Client: The target is a FimD/PapC C-terminal domain-containing protein from Gammaproteobacteria.

Target sequence: MKFETDQRRPFQLRAQRADGAPLPFGAEVKDENDRSVGFVGQASVLYLRAEQPPTALTVQLRDGRCHIAKPTLALDASPGVCR

Starting nanobody, numbered sequentially along the chain: QVQLQESGGGLVQAGGSLRLSCAASGSISSYIFVGWYRQAPGKEREFVAGIFFGRYPDYADSVKGRFTISRDNAKNTVYLQMNSLKPEDTAVYYCAVLSGSSFISLGDISGKGSYWGQGTQVTVSS

Structure prediction before any mutation:
């Protein structure tokens, strides 16, 4: 029997754009080293998986990107603001 | 390359239940997202339910509490249990998976490592 070993840790947070609008569902999220770490889910919840807690996030948008500095990686915290 | 085949659709009265299945030709455990989408006549395809990173089920608000997504990795199959069905749930339901990390939107998963089934019709009569 083979077991898959997953060394990446799960993180989740709520986030929004600077004007308060939700981030687009399915947008890719990268960490401070430009590594893909997750996606935007429903209600602008970010579902992330990374070996270490990301210290910054970049959300890939159709016409660019926005950044979340020093995110609090918890669902019950205030939403991260993506600028 | 993964091929997906949905089944389990049909006609059901409001308040009833259906269980959709999505059989995959390849390993389901290797993809970062598996989900169900639906498209009603004259409407755009919309997200219904999905499992992120094999661990995190998420649901559209309109189906929360009524639908449950699950998977069986040994059978390479994803399920959507649909309870308390309503006429507005009438749609063609599509299974989709994503194995890669380089794409911009799960709402428009096309290109890099995305795969779709051909759909199964669900009709809920009042």
């Amino acid at each position: 029997m083979k077991f898959e070993t997953d060394q990446r840790r799960p993180f989740q947070l709520r986030a929004q754009r600077a004007d308060g609008a939700p981030l687009p569902f399915g947008a890719e999220v990268k960490d401070e080293n430009d590594r893909s770490v997750g996606f935007v889910g429903q209600a602008s919840v970010l579902y992330l998986r990374a070996e270490q807690p990301p210290t910054a996030l970049t959300v890939q948008l159709r016409d660019g990107r926005c950044h979340i500095a020093k995110p609090t990686l918890a669902l019950d915290a205030s939403p991260g603001v993506c600028r | 390359q993964v091929q997906l085949q949905e089944s389990g659709g049909g006609l059901v009265q409001a308040g009833g239940s259906l269980r959709l299945s999505c059989a995959a030709s390849g390993s389901i455990s290797s993809y970062i997202f598996v989900g169900w989408y639906r498209q009603a006549p004259g409407k755009e395809r919309e997200f219904v339910a999905g499992i992120f990173f094999g661990r995190y089920p998420d649901y559209a608000d309109s189906v929360k509490g009524r639908f449950t997504i699950s998977r069986d990795n040994a059978k390479n199959t994803v399920y959507l249990q649909m309870n308390s069905l309503k006429p507005e749930d009438t749609a063609v339901y599509y299974c989709a998976v994503l194995s890669g990390s380089s794409f911009i939107s799960l709402g428009d998963i096309s290109g890099k490592g995305s795969y779709w089934g051909q759909g199964t019709q669900v009709t809920v009569s009042s």

Consultant: All the structures and binding outcomes here are computed predictions, not laboratory measurements.

Client: What happens with tryptophan in place of the binder's Phe53 and asparagine in place of Asp58, both in CDR2?

Consultant: That mutant is a poorer predicted binder than the starting design. Phe53 lies against the target's Gly38, Phe39, Leu48 and Arg49, while Asp58 hydrogen-bonds to the target's Tyr47 and Gln42 backbone. The mutant cannot be placed reliably, and the pair alone doesn't show which change is responsible.

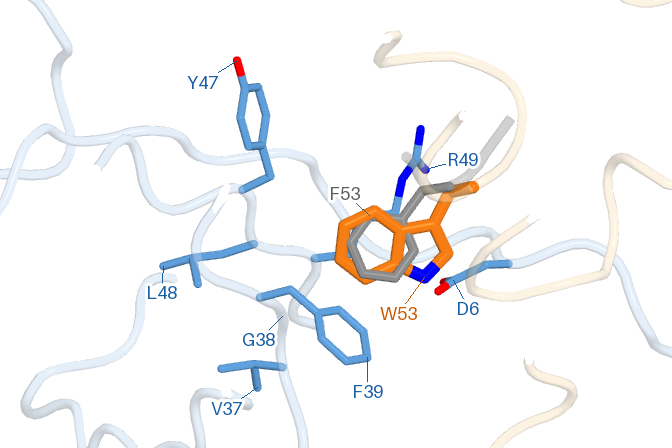
Tryptophan in place of Phe53 near target Gly38, Phe39 and Arg49, with the old side chain gray, the new one orange and target residues blue. In every panel, a dashed line is a polar contact in that particular model; a bond that most other predictions lack is treated as absent in the text.

Client: And tryptophan in place of Phe53 alone?

Consultant: It too is a poorer predicted binder, so the starting design remains the running best. Its pose is uncertain, but the larger double ring may not fit where the phenyl ring sits.

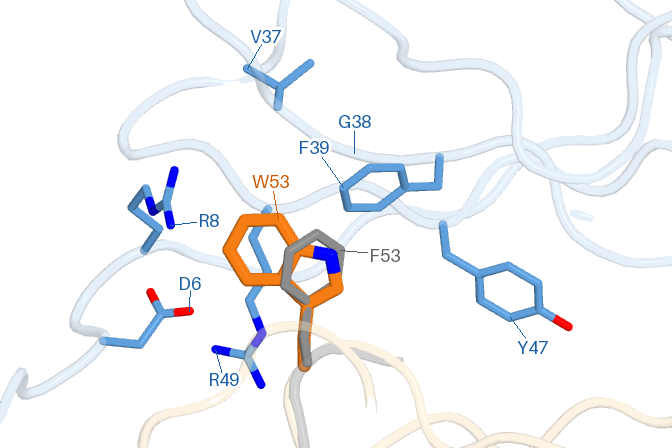
Tryptophan in place of Phe53, beside target Gly38, Phe39, Tyr47 and Arg49.

Client: How about phenylalanine in place of Tyr31 in CDR1, with tyrosine in place of Phe52 in CDR2?

Consultant: This gives a better predicted binder, and both changes carry forward. Tyr31 has no consistent partner, whereas the more hydrophobic Phe31 meets the target's Phe3. Residue 52 keeps target Tyr47 but trades Phe25 and Phe39 for Gly41.

Elsewhere, binder Ser30 and Arg71 reach target Glu4 and Phe3, respectively, and binder Tyr56 leaves target Gln12 and hydrogen-bonds to Arg49. Binder Phe53 loses target Leu48, and Asp58 loses its hydrogen bond to target Tyr47. Engaging the target's N-terminus may outweigh these losses, though neither change can be credited alone.

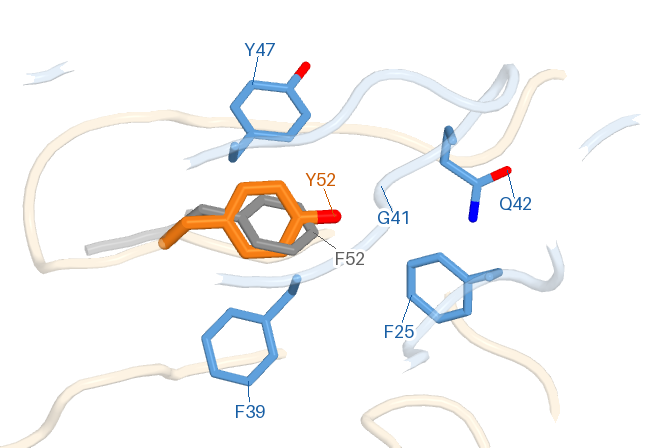
Tyrosine in place of Phe52, among target Phe25, Phe39, Gly41 and Tyr47.

Client: What does serine in place of Asp58 do?

Consultant: It makes a far poorer predicted binder than the running best. Aspartate rests against target Gln42 and hydrogen-bonds to its backbone. No dependable pose emerges for serine, which is uncharged and perhaps too short for that bond.

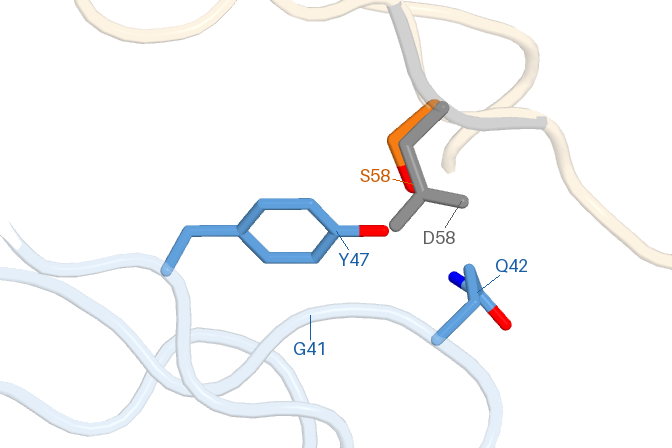
Serine in place of Asp58, overlaid on the earlier design's pose, with target Gly41, Gln42 and Tyr47.

Client: Consider alanine in place of Val34 in CDR1, plus proline in place of Leu106 in CDR3.

Consultant: The result is a much poorer predicted binder. In the running best, Val34 touches target Phe3, while Leu106 sits against target Phe25, Gly26 and Phe39 and forms a backbone-to-backbone hydrogen bond with Gly26. Alanine offers less hydrophobic surface, and proline restricts the backbone and lacks an amide hydrogen. Either could matter, and the new contacts are unresolved.

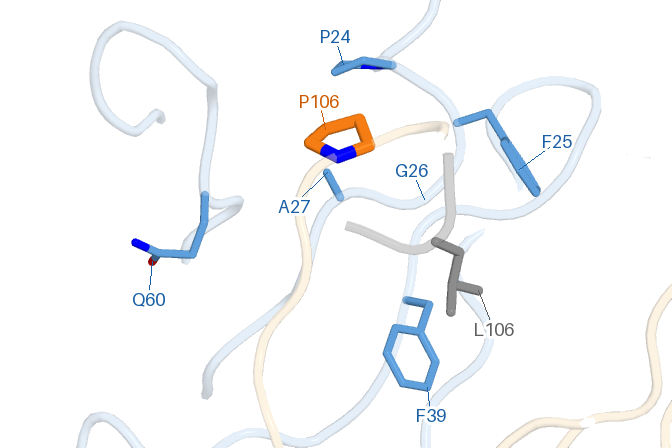
Proline in place of Leu106, overlaid on the earlier design's pose, with target Phe25, Gly26 and Phe39.

Client: What about isoleucine in place of Gly54 in CDR2?

Consultant: That is a poorer predicted binder. Glycine only grazes target Phe3. A branched side chain might crowd this spot or strain the loop, but there is no trustworthy pose to check.

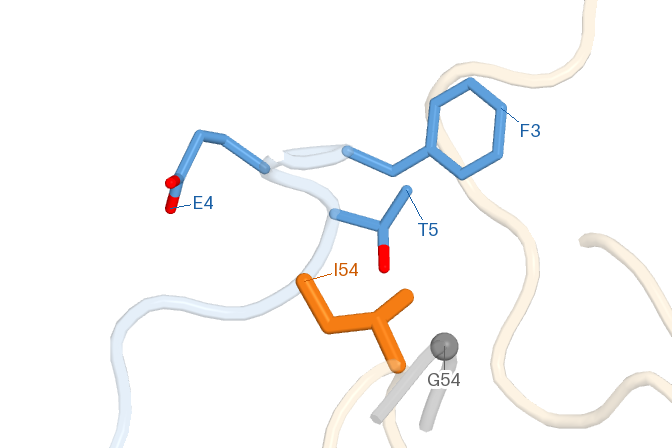
Isoleucine in place of Gly54, near target Phe3, Glu4 and Thr5.

Client: And threonine in place of Asp58?

Consultant: A far poorer predicted binder results. Its placement is uncertain, but as with serine, a neutral hydroxyl seems a poor substitute for the carboxylate at the target's Gln42 backbone.

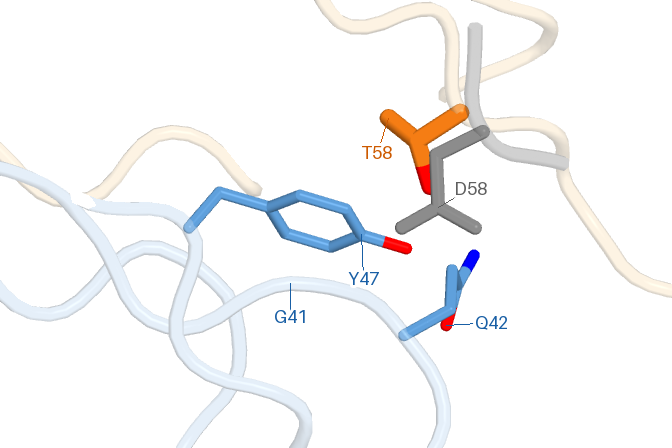
Threonine in place of Asp58, beside target Gly41, Gln42 and Tyr47.

Client: How does tyrosine in place of Leu106 fare?

Consultant: This mutant is a much poorer predicted binder. Leucine fits against target Phe25, Gly26 and Phe39, while tyrosine finds no convincing position. Its larger, rigid ring may disrupt both that packing and the backbone bond to Gly26.

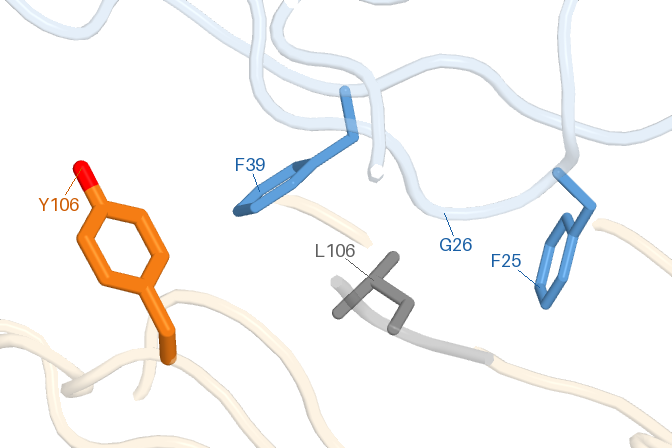
Tyrosine in place of Leu106, overlaid on the earlier design's pose, with target Phe25, Gly26 and Phe39.

Client: Suppose there is histidine in place of Tyr56 in CDR2 and valine in place of Ile104 in CDR3.

Consultant: Together they make a far poorer predicted binder. Tyr56 leans on target Tyr47 and Arg49 and hydrogen-bonds to the latter, whereas Ile104 merely brushes target Gly26, Ala27 and Glu28. The shorter histidine is a plausible cause, but the changes aren't separated and the mutant's contacts are unclear.

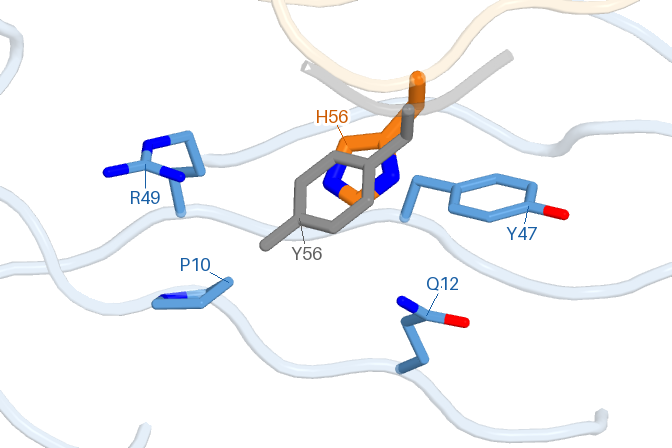
Histidine in place of Tyr56, with target Pro10, Gln12, Tyr47 and Arg49.

Client: What of phenylalanine back in place of Tyr52, with threonine in place of Leu98 in CDR3?

Consultant: Compared with the running best, it is a poorer predicted binder. Tyr52 contacts target Gly41 and Tyr47, and Leu98 contacts target Phe39. The smaller, polar threonine may cover that ring less well, but the lost tyrosine hydroxyl could also count, and the pose is too uncertain to say.

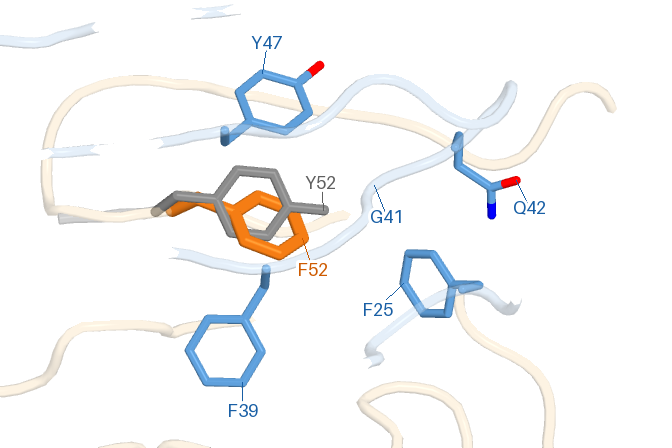
Phenylalanine in place of Tyr52, among target Phe25, Phe39, Gly41 and Tyr47.

Client: And tyrosine in place of Asp58?

Consultant: It is a much poorer predicted binder, with no settled pose. Small, branched and aromatic replacements all lose ground here, suggesting that the site by target Gln42 favors aspartate's particular length and charge.

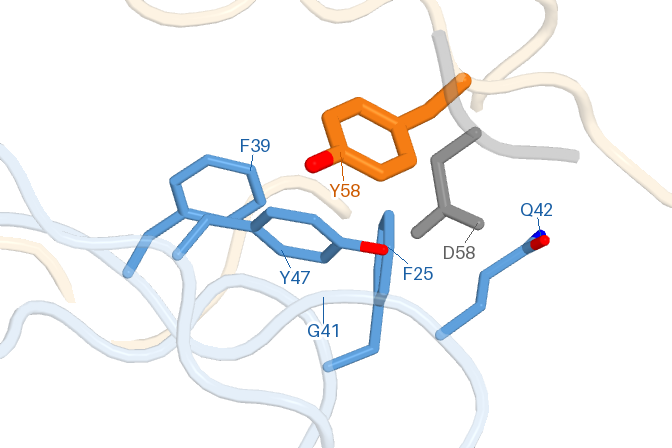
Tyrosine in place of Asp58, near target Phe25, Gln42 and Tyr47.

Client: What comes of asparagine in place of Ser105 in CDR3?

Consultant: The mutant is a better predicted binder and becomes the running best. Serine only skims target Phe25, Gly26 and Ala27, while asparagine settles against Gly26. Its extra length probably helps it reach a backbone that glycine leaves accessible.

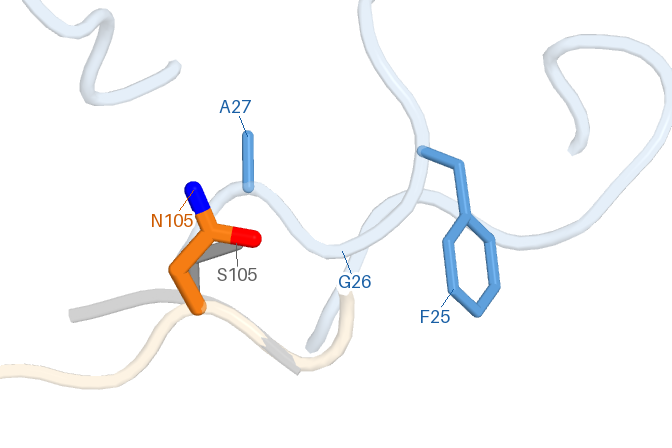
Asparagine in place of Ser105, beside target Phe25, Gly26 and Ala27.

Client: How about isoleucine in place of Phe53?

Consultant: That yields a far poorer predicted binder. Phenylalanine lies over target Gly38, Phe39 and Arg49, and isoleucine cannot be positioned with confidence. Taken with tryptophan, this suggests that hydrophobicity isn't enough and that a flat ring of modest size fits best.

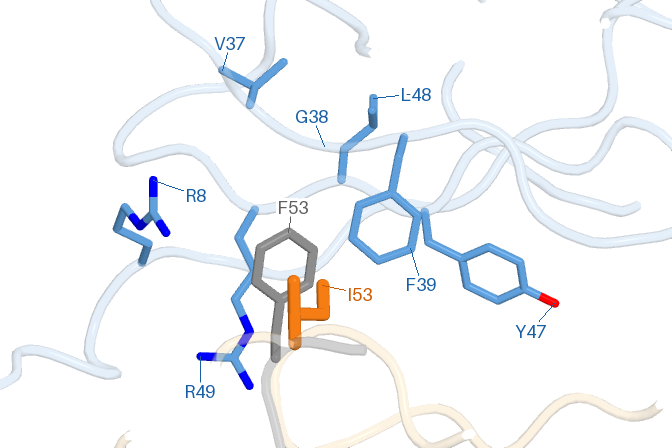
Isoleucine in place of Phe53, with target Gly38, Phe39 and Arg49.

Client: And asparagine in place of Ser101 in CDR3?

Consultant: This is a far better predicted binder and the new running best. Neither side chain holds a steady contact with the target, so direct contacts don't explain it. Elsewhere, binder Phe103 gains target Ser36 and Gly38, binder Tyr56 regains target Gln12, and binder Tyr52 loses target Gly41. The change may act by reshaping CDR3.

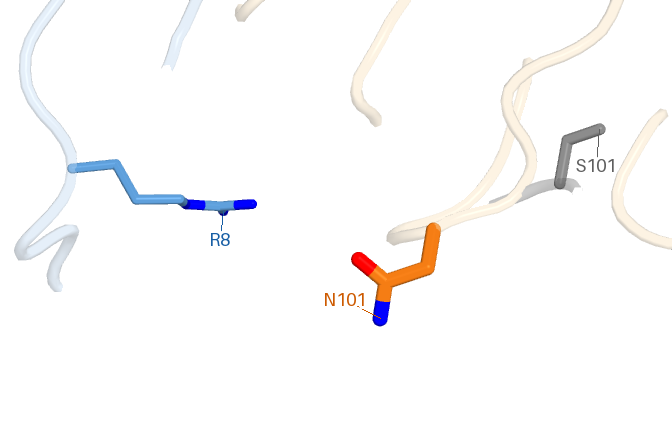
Asparagine in place of Ser101, with the old binder overlaid on the new pose, near target Arg8.

Client: What does alanine in place of Ser114, also in CDR3, do?

Consultant: It gives a poorer predicted binder, so serine stays. Neither residue consistently touches the target, yet binder Phe31 and Val34 both lose contact with target Met1. The effect is presumably indirect.

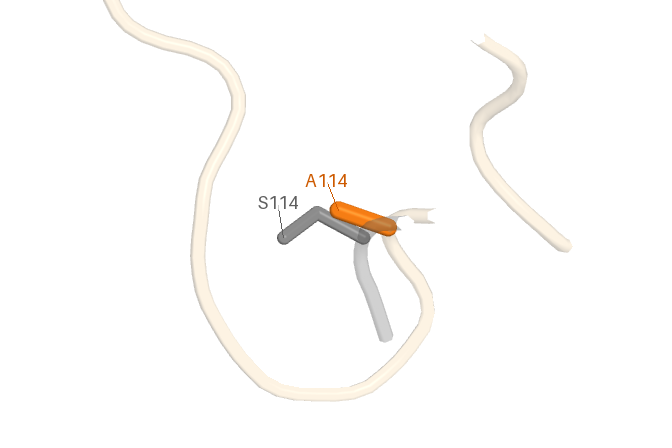
Alanine in place of Ser114, with no target residue close enough to draw.

Client: What about serine in place of Gly100 and threonine in place of Ile104, both in CDR3?

Consultant: The pair produces a much poorer predicted binder. Residue 100 has no stable target contact either way, and residue 104 stays peripheral, grazing target Gly26 and Glu28 instead of Gly26 and Phe39. However, binder Tyr56 loses target Gln12, and binder Arg55 comes near target Arg49. A shift that brings these positive charges together could contribute, though neither change is isolated.

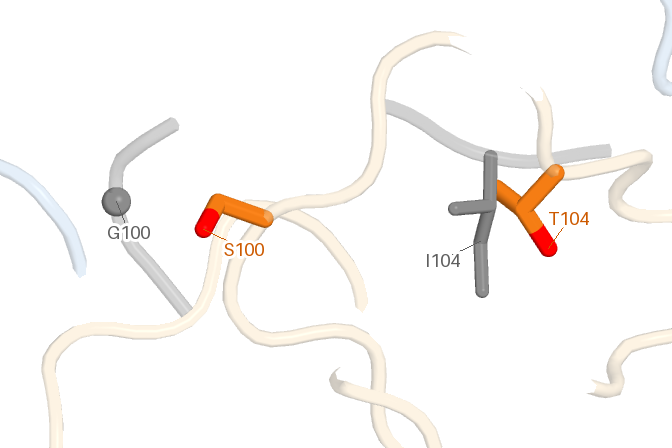
Threonine in place of Ile104 and serine in place of Gly100, with no target residue close enough to draw.

Client: Which design is best overall?

Consultant: The one carrying Phe31, Tyr52, Asn101 and Asn105, a far better predicted binder than the start, with a confidently modelled interface.

Its sequence: QVQLQESGGGLVQAGGSLRLSCAASGSISSFIFVGWYRQAPGKEREFVAGIYFGRYPDYADSVKGRFTISRDNAKNTVYLQMNSLKPEDTAVYYCAVLSGNSFINLGDISGKGSYWGQGTQVTVSS

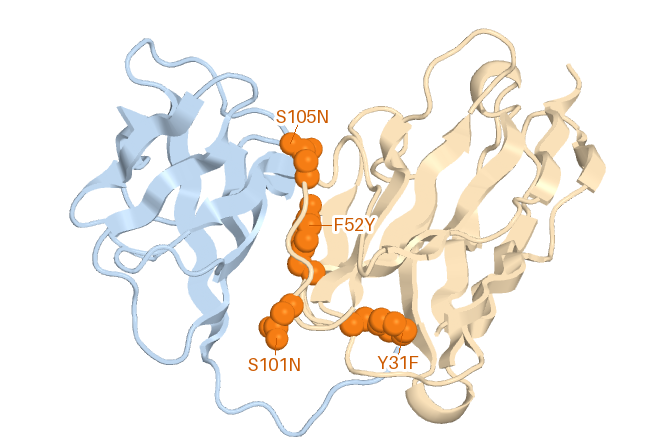
The whole final complex, with the target pale blue, the binder pale orange and side chains that differ from the start as orange spheres.

Client: So what does this target want from a binder?

Consultant: The predictions favor hydrophobic cover for target Phe39, supplied by binder Ile32, Phe53, Leu98, Phe103 and Leu106, and for target Phe25, supplied by binder Phe47 and Leu106. Binder Tyr52 and Tyr56 add aromatic packing against target Tyr47. Binder Phe31 rests on target Met1 and pairs its backbone with that of Lys2.

The clearest preferences in the binder are phenylalanine at 53, aspartate at 58 for the target's Gln42 backbone, and leucine at 106, whose backbone bonds to target Gly26. Asparagine is favored at 105 and, apparently indirectly, at 101.

The predictions argue against a larger ring or branched chain at 53, hydroxyl-bearing replacements at 58, tyrosine at 106, isoleucine at 54 and alanine at 114. More tentatively, they discourage proline at 106 and positive charge near target Arg49.